The target is a MORN repeat variant from Sphingobacteriaceae: MKNIFTKSFSRAGISLLFLLSLSIQANAQRFRGKIEYYSSVFPSEDGKIKSINGTRIEYYNSVFKSEDGKVKTIGDKRVEYYNSVFPSENGKIKSIGDIKIEYYNSVFKSEDGKIKSIGNIKFEYNNTGSQKSDGKIKSIVNENEDRESEDALDTYYFIEKLNCQ

The starting binder is a nanobody, numbered sequentially along its chain: QVQLQESGGGLVQPGGSLRLSCAASGTTSFGLPVGWYRQAPGKERELVASINLINRTYYAESVEGRFTISRDNVKNTLYLQMNSLKPEDTAMYYCRDVVRGSWGQGTQVTVSS

The predicted pose of the binder on its target:
Amino acid sequence: MKNIFTKSFSRAGISLLFLLSLSIQANAQRFRGKIEYYSSVFPSEDGKIKSINGTRIEYYNSVFKSEDGKVKTIGDKRVEYYNSVFPSENGKIKSIGDIKIEYYNSVFKSEDGKIKSIGNIKFEYNNTGSQKSDGKIKSIVNENEDRESEDALDTYYFIEKLNCQ
Amino acid sequence: QVQLQESGGGLVQPGGSLRLSCAASGTTSFGLPVGWYRQAPGKERELVASINLINRTYYAESVEGRFTISRDNVKNTLYLQMNSLKPEDTAMYYCRDVVRGSWGQGTQVTVSS
Repeated sequence: MKNIFTKSFSRAGISLLFLLSLSIQANAQRFRGKIEYYSSVFPSEDGKIKSINGTRIEYYNSVFKSEDGKVKTIGDKRVEYYNSVFPSENGKIKSIGDIKIEYYNSVFKSEDGKIKSIGNIKFEYNNTGSQKSDGKIKSIVNENEDRESEDALDTYYFIEKLNCQ
Repeated sequence: QVQLQESGGGLVQPGGSLRLSCAASGTTSFGLPVGWYRQAPGKERELVASINLINRTYYAESVEGRFTISRDNVKNTLYLQMNSLKPEDTAMYYCRDVVRGSWGQGTQVTVSS
């Protein structure tokens, strides 16, 4: 398996790693996908992801700039956003359907503003002072320990991609 | 509280087909990823098939080409279509909502002549 965690986990780096993972993992089925993009006269959606593997993504077309161009739905699930005084979460995806996404609000830059949890799945990050590994996912934990790390990572990187758009 | 209820198990001859269903209640939609696990007597529970938020599917090698996972968003139901069943598919089958950490109670599938 190619180690996609050798690169920085900055928002731009995460988006690049997700796209590269889809293109270079020839034998890893979990990263393969058919991605379609909008070609539209509406700036709020033009050039943004229209569908992944047949799952359609819809965007707000709004006169309010705080809403305009944000993801509205993923398939049949409504997306909601934090409206918060904390920069670590403000404007980021709060929920997809009834599944809540939480973010670290931390003095440690290596984890601040990064996904803390998706429902019961928890994410921990390296923050040991090593620049090469700081901000990379250290572990994925769920409360029952019965889980597929691969599916959790697909969901994680997809949410990170949407937050960067 | 989300509850998962499996159905559609039963006794079937080798080469037969079954369709398992998992209904979710207490919620409007499944968490994703969601999938099917099975446990045969004396064996560890194993992942059979899953589907995630970006509609990507996974199948265990032992069932690939024979089993199909799908969902019906209107009915809020997850399916496992099992074709060309073999005696080694005999197990208790469980539905799992991974992001919620939920399990169903299971439905028995028995493949024997």

The site combines an isoleucine-rich strand surface (target I52, I74, I96, I99, I118 and I121, alongside K77) with a helix bearing D151, D154, T155 and F158. The binder's CDR1 lies near target K77 and D98, CDR2 meets the helix and strands, and CDR3 reaches target N120. All structures and binding outcomes here are computed rather than measured.

Would Y58F/V99T likely compromise the binder's hold on the target? Unlikely; the predicted hold tightens. In CDR2, Y58 has no steady contact, whereas F58, lacking the hydroxyl, packs against target E150. In CDR3, T99 keeps valine's contact with target I99 and its backbone hydrogen bond to N120, but loses I121. Neither edit can be credited alone, and both enter the parent sequence.

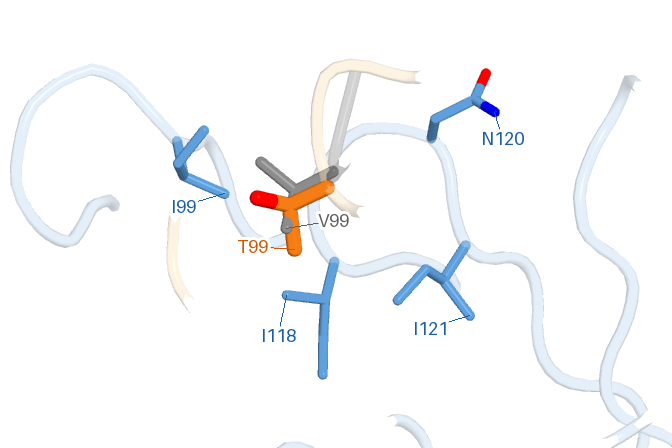
V99T is shown near target I99, I118, N120 and I121, with the old side chain gray, the new one orange and target residues blue. In every panel, a dashed line is a polar contact in that particular model; the description keeps to bonds found in a majority of the models.

Does T57H help, hurt or make no difference? It is predicted to hurt. Neither residue at this CDR2 position touches the target steadily. Binder L32 loses packing on target I96, I99 and T155 while L53 picks up I96 and T155, so any effect is probably indirect. The parent sequence stays.

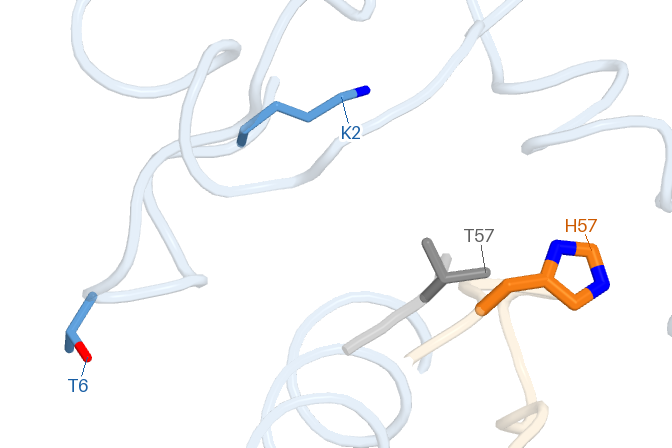
T57H is shown with target K2 and T6.

Does the L32Y/T57K mutant hold the target more tightly? Seemingly not; its modelled grip stays similar. In CDR1, Y32 keeps leucine's contacts with target K77, I96, I99 and T155, adds I118 and hydrogen-bonds to the I96 backbone. Binder K57, like threonine, finds no steady partner. The pose shifts, the added contacts bring no net gain, and the mutant is set aside.

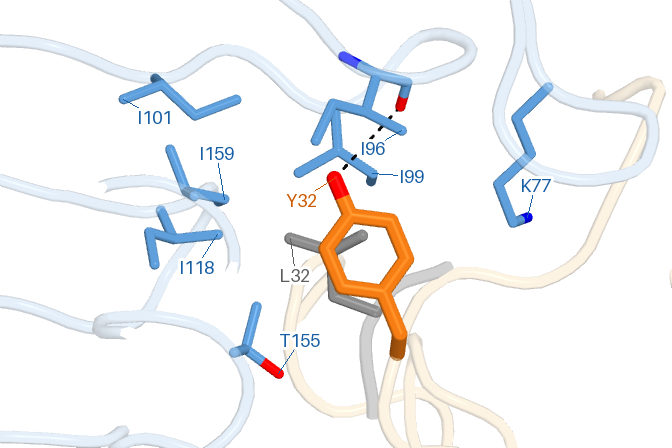
L32Y is shown among target K77, I96, I99, I118 and T155.

Can you tell whether L53I/F58L affects binding? It seems to: predicted binding improves. In CDR2, I53 retains leucine's packing on target I74 and F158 and adds K77. Binder L58 extends from target E150 to D151 and D154, so a smaller, flexible side chain may fit the helix better than a ring. Both edits join the parent sequence.

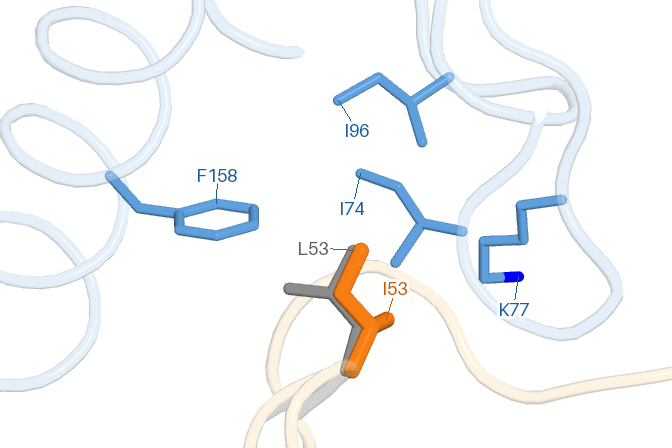
L53I is shown with target I74, K77, I96 and F158.

Would I53L/T99V likely weaken the hold? Yes, the prediction is a weaker hold. Binder L53 gives up target K77. Binder V99 adds packing on target I118 and I121, but neighboring V98 loses I121, and framework E44 loses a salt bridge to target R147. The extra nonpolar contact may come at a cost elsewhere. Neither reversal is kept.

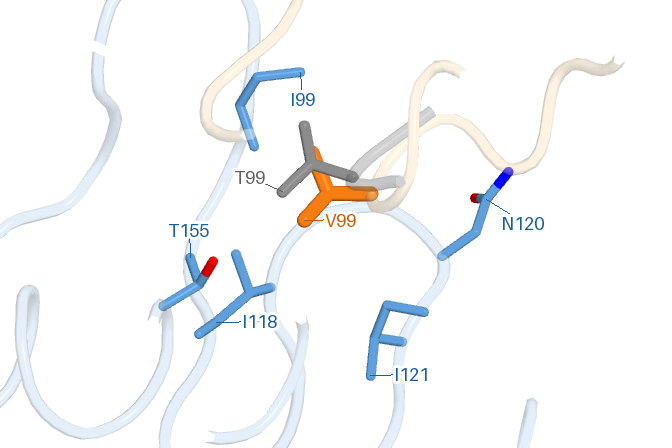
T99V is shown near target I99, I118, N120 and I121.

How does I54D/L58I rate: helpful, harmful or neutral? Harmful, by prediction. Binder D54 still lies against target I52 and F158, placing a charge where isoleucine offered a nonpolar match, which is probably costly. Binder I58 keeps target E150 but loses D151 and D154. Either edit could be responsible, and the parent sequence stands.

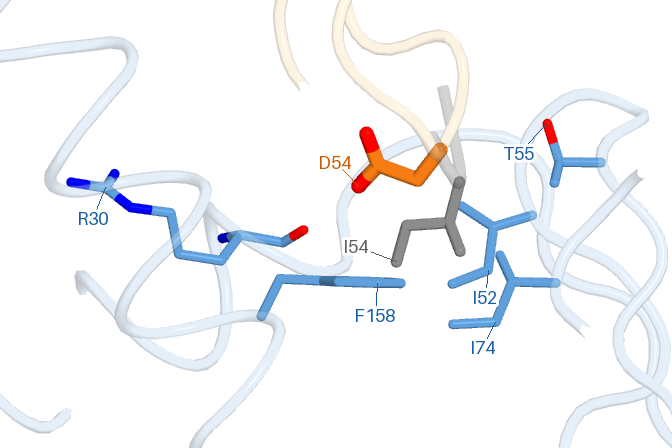
I54D is shown near target I52, T55, I74 and F158.

Does the V98R mutant grip more tightly? Seemingly not; its computed grip loosens. This CDR3 valine packs on target I121, whereas arginine forms salt bridges with E143 and D151 and a hydrogen bond to the E148 backbone. The pose shifts, and binder L32 loses target I99 and T155. The charge pairs apparently fail to repay the lost packing, so V98 remains.

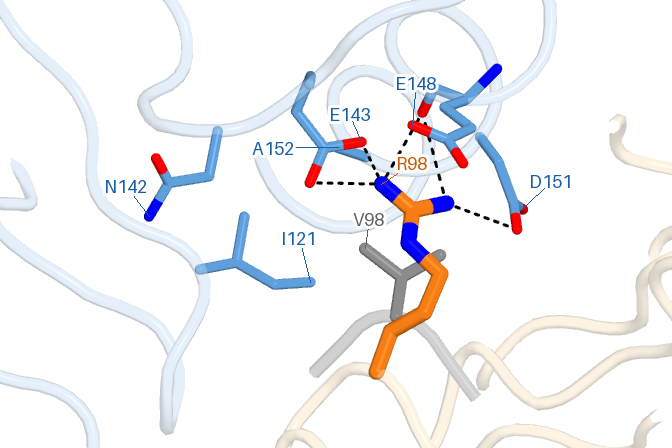
V98R is shown with target I121, E143, E148 and D151.

Does S29R/R56F affect how the binder binds? It seems to: predicted binding weakens sharply, and the mutant cannot be placed reliably. In the parent sequence, S29 in CDR1 hydrogen-bonds to target K77, and R56 in CDR2 pairs with target D154. Arginine at 29 could repel the lysine, and phenylalanine cannot form the salt bridge, but both explanations are inferences. Neither edit is kept.

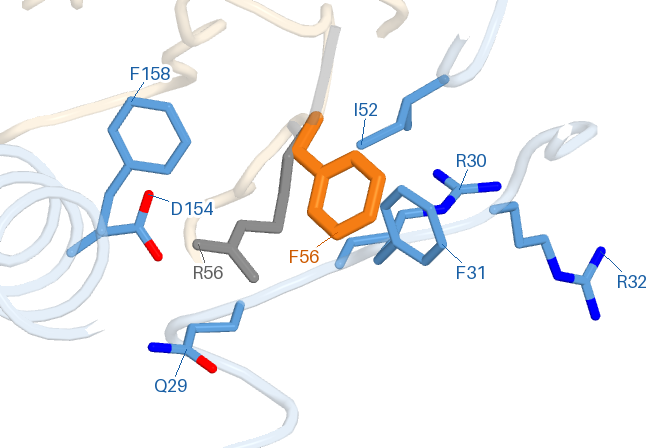
R56F is laid onto the parent sequence's pose, near target R30, F31, D154 and F158.

Would I53L alone likely compromise the hold? Unlikely; the predicted hold stays about the same. Leucine loses target K77 but keeps I74, F158 and the backbone hydrogen bond to T55. This suggests that F58L drove the gain from L53I/F58L, and T99V the loss from I53L/T99V. The parent sequence retains I53.

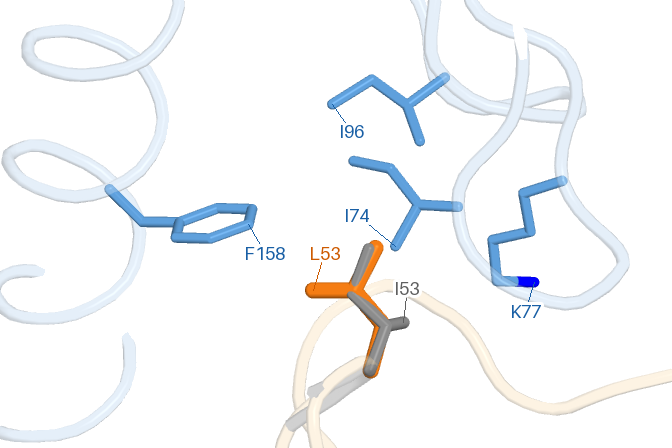
I53L is shown with target I74, K77, I96 and F158.

Is S29D/N55Y helpful, harmful or neutral? It is predicted to be very harmful. Binder D29 turns serine's hydrogen bond with target K77 into a salt bridge, but sits close to the like charges of D76 and D98. In CDR2, Y55 trades asparagine's hydrogen bond to the target N53 backbone for one through its own backbone, and packs on T55 and I74. The pose shifts, and binder L32 loses much of its packing. Repulsion and bulk may both contribute, and the mutant is dropped.

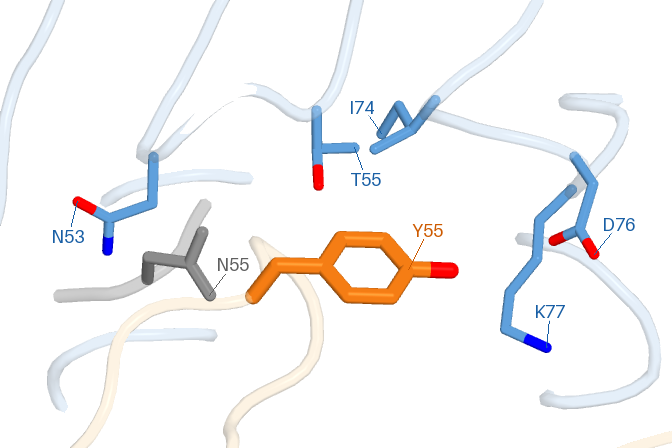
N55Y is shown near target N53, T55 and I74.

Does the L32F/P33F mutant hold on more tightly? Seemingly not; its modelled grip loosens greatly. Binder F32 gains target I118 but loses T155. Next to it, P33 only grazes target D151 and T155, whereas F33 presses on I121, E148, D151 and A152. Framework Y37 and L47 lose their contacts with target D151. Adjacent rings may be too bulky here, and the parent sequence is unchanged.

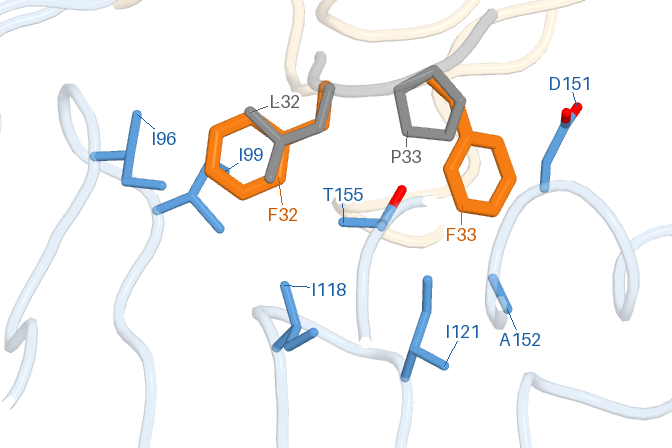
L32F/P33F is shown among target I96, I99, I118, I121, D151, A152 and T155.

Can you tell whether I53T/R100Y changes binding? It appears to: predicted binding falls steeply, with no dependable pose. Threonine would put a smaller, polar group against target I74 and F158. Tyrosine would remove the salt bridge from CDR3's R100 to target D98, although it also removes a positive charge near K77. The edits' effects cannot be separated, and neither is retained.

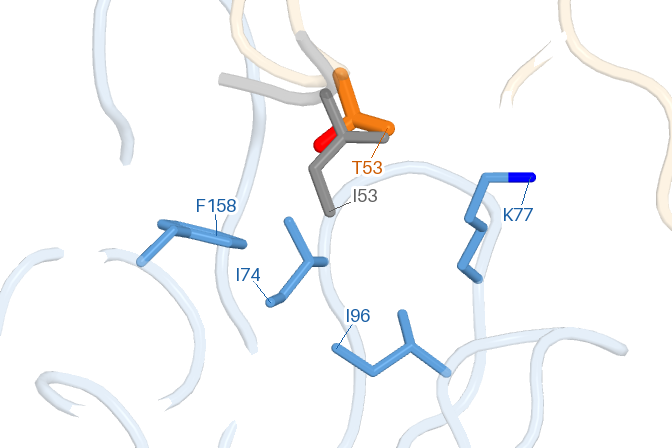
I53T is laid onto the parent sequence's pose, near target I74, K77, I96 and F158.

Would P33L likely loosen the hold? Unlikely; it is predicted to tighten. Where proline makes only glancing contact, leucine packs on target D151 and A152, plausibly filling space beside the helix. Binder S50 regains a hydrogen bond to target D151 and I54 gains F31, although some contacts elsewhere are lost. This edit enters the parent sequence.

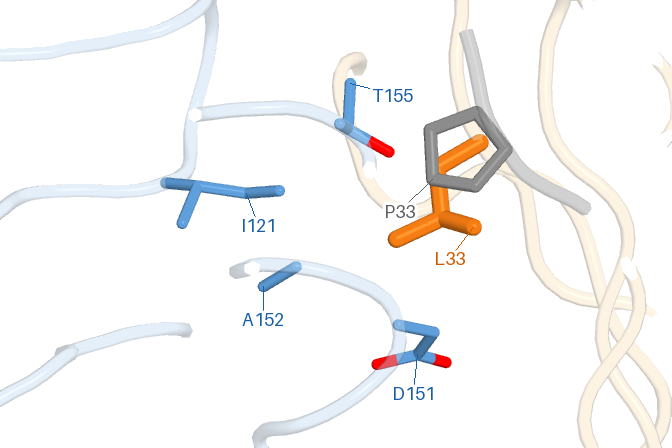
P33L is shown with target I121, D151, A152 and T155.

Does T28Y/S50N help, hurt or do neither? The prediction is that it hurts. In CDR1, T28 packs on and hydrogen-bonds to target D98, while Y28 has no steady contact. In CDR2, N50 preserves serine's hydrogen bond and packing with target D151. The lost D98 contact is the likelier cause, though it is not isolated. The parent sequence stays.

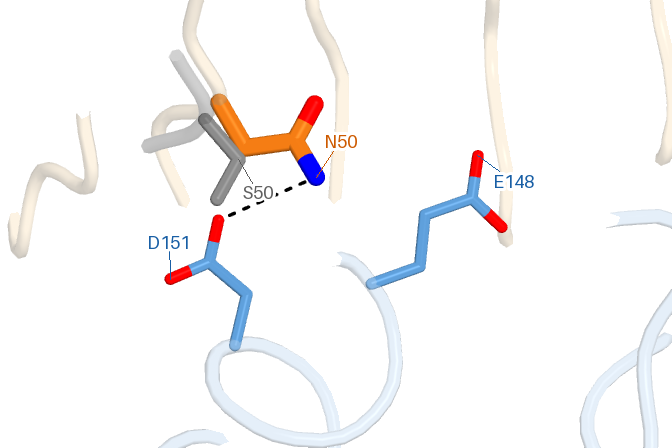
S50N is shown with target E148 and D151.

Does the S50I/N55D mutant bind more tightly? Seemingly not; its computed grip is far looser. Binder I50 still packs on target D151 but cannot supply serine's hydrogen bond. Binder D55 touches target N53 but loses asparagine's hydrogen bonds to that residue's backbone and to T55. Both edits remove hydrogen-bond donors, which may explain the drop, and neither is kept.

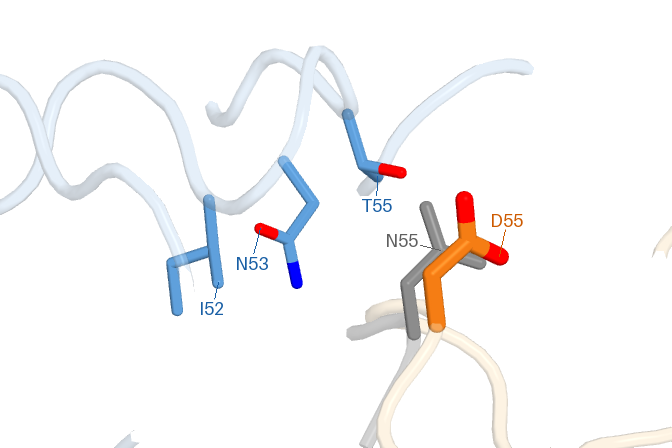
N55D is shown near target I52, N53 and T55.

The best design carries P33L/L53I/Y58L/V99T and, with a confidently modelled interface, is predicted to bind far better than the start: QVQLQESGGGLVQPGGSLRLSCAASGTTSFGLLVGWYRQAPGKERELVASINIINRTLYAESVEGRFTISRDNVKNTLYLQMNSLKPEDTAMYYCRDVTRGSWGQGTQVTVSS

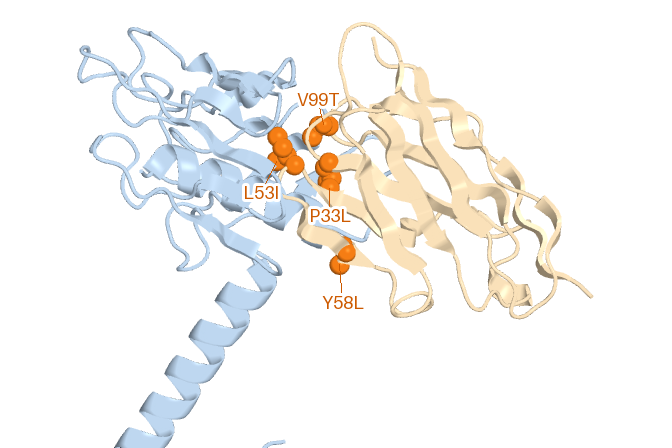
The final complex shows the target in pale blue, the binder in pale orange and side chains that differ from the start as orange spheres.

For this target, the predictions favor medium-sized aliphatic side chains at the core. Binder L33 and L58 rest against the target helix around D151. Binder L32, isoleucine or leucine at 53, I54 and V98 cover the target's isoleucines and F158. Threonine appears preferable to valine at binder position 99, whose backbone bonds to target N120.

Around that core, the predictions favor keeping the polar pairs: binder T28 and R100 with target D98, binder S29 with target K77, binder S50 with target D151, binder N55 with target N53 and T55, and binder R56 with target D154. Evidence for these comes from paired edits, so their individual worth is uncertain. The predictions argue against charge at binder positions 29, 54 and 98, aromatic rings at both 32 and 33, and removing the donors at 50 and 55. Extra contacts alone are a poor guide, especially when they displace existing packing.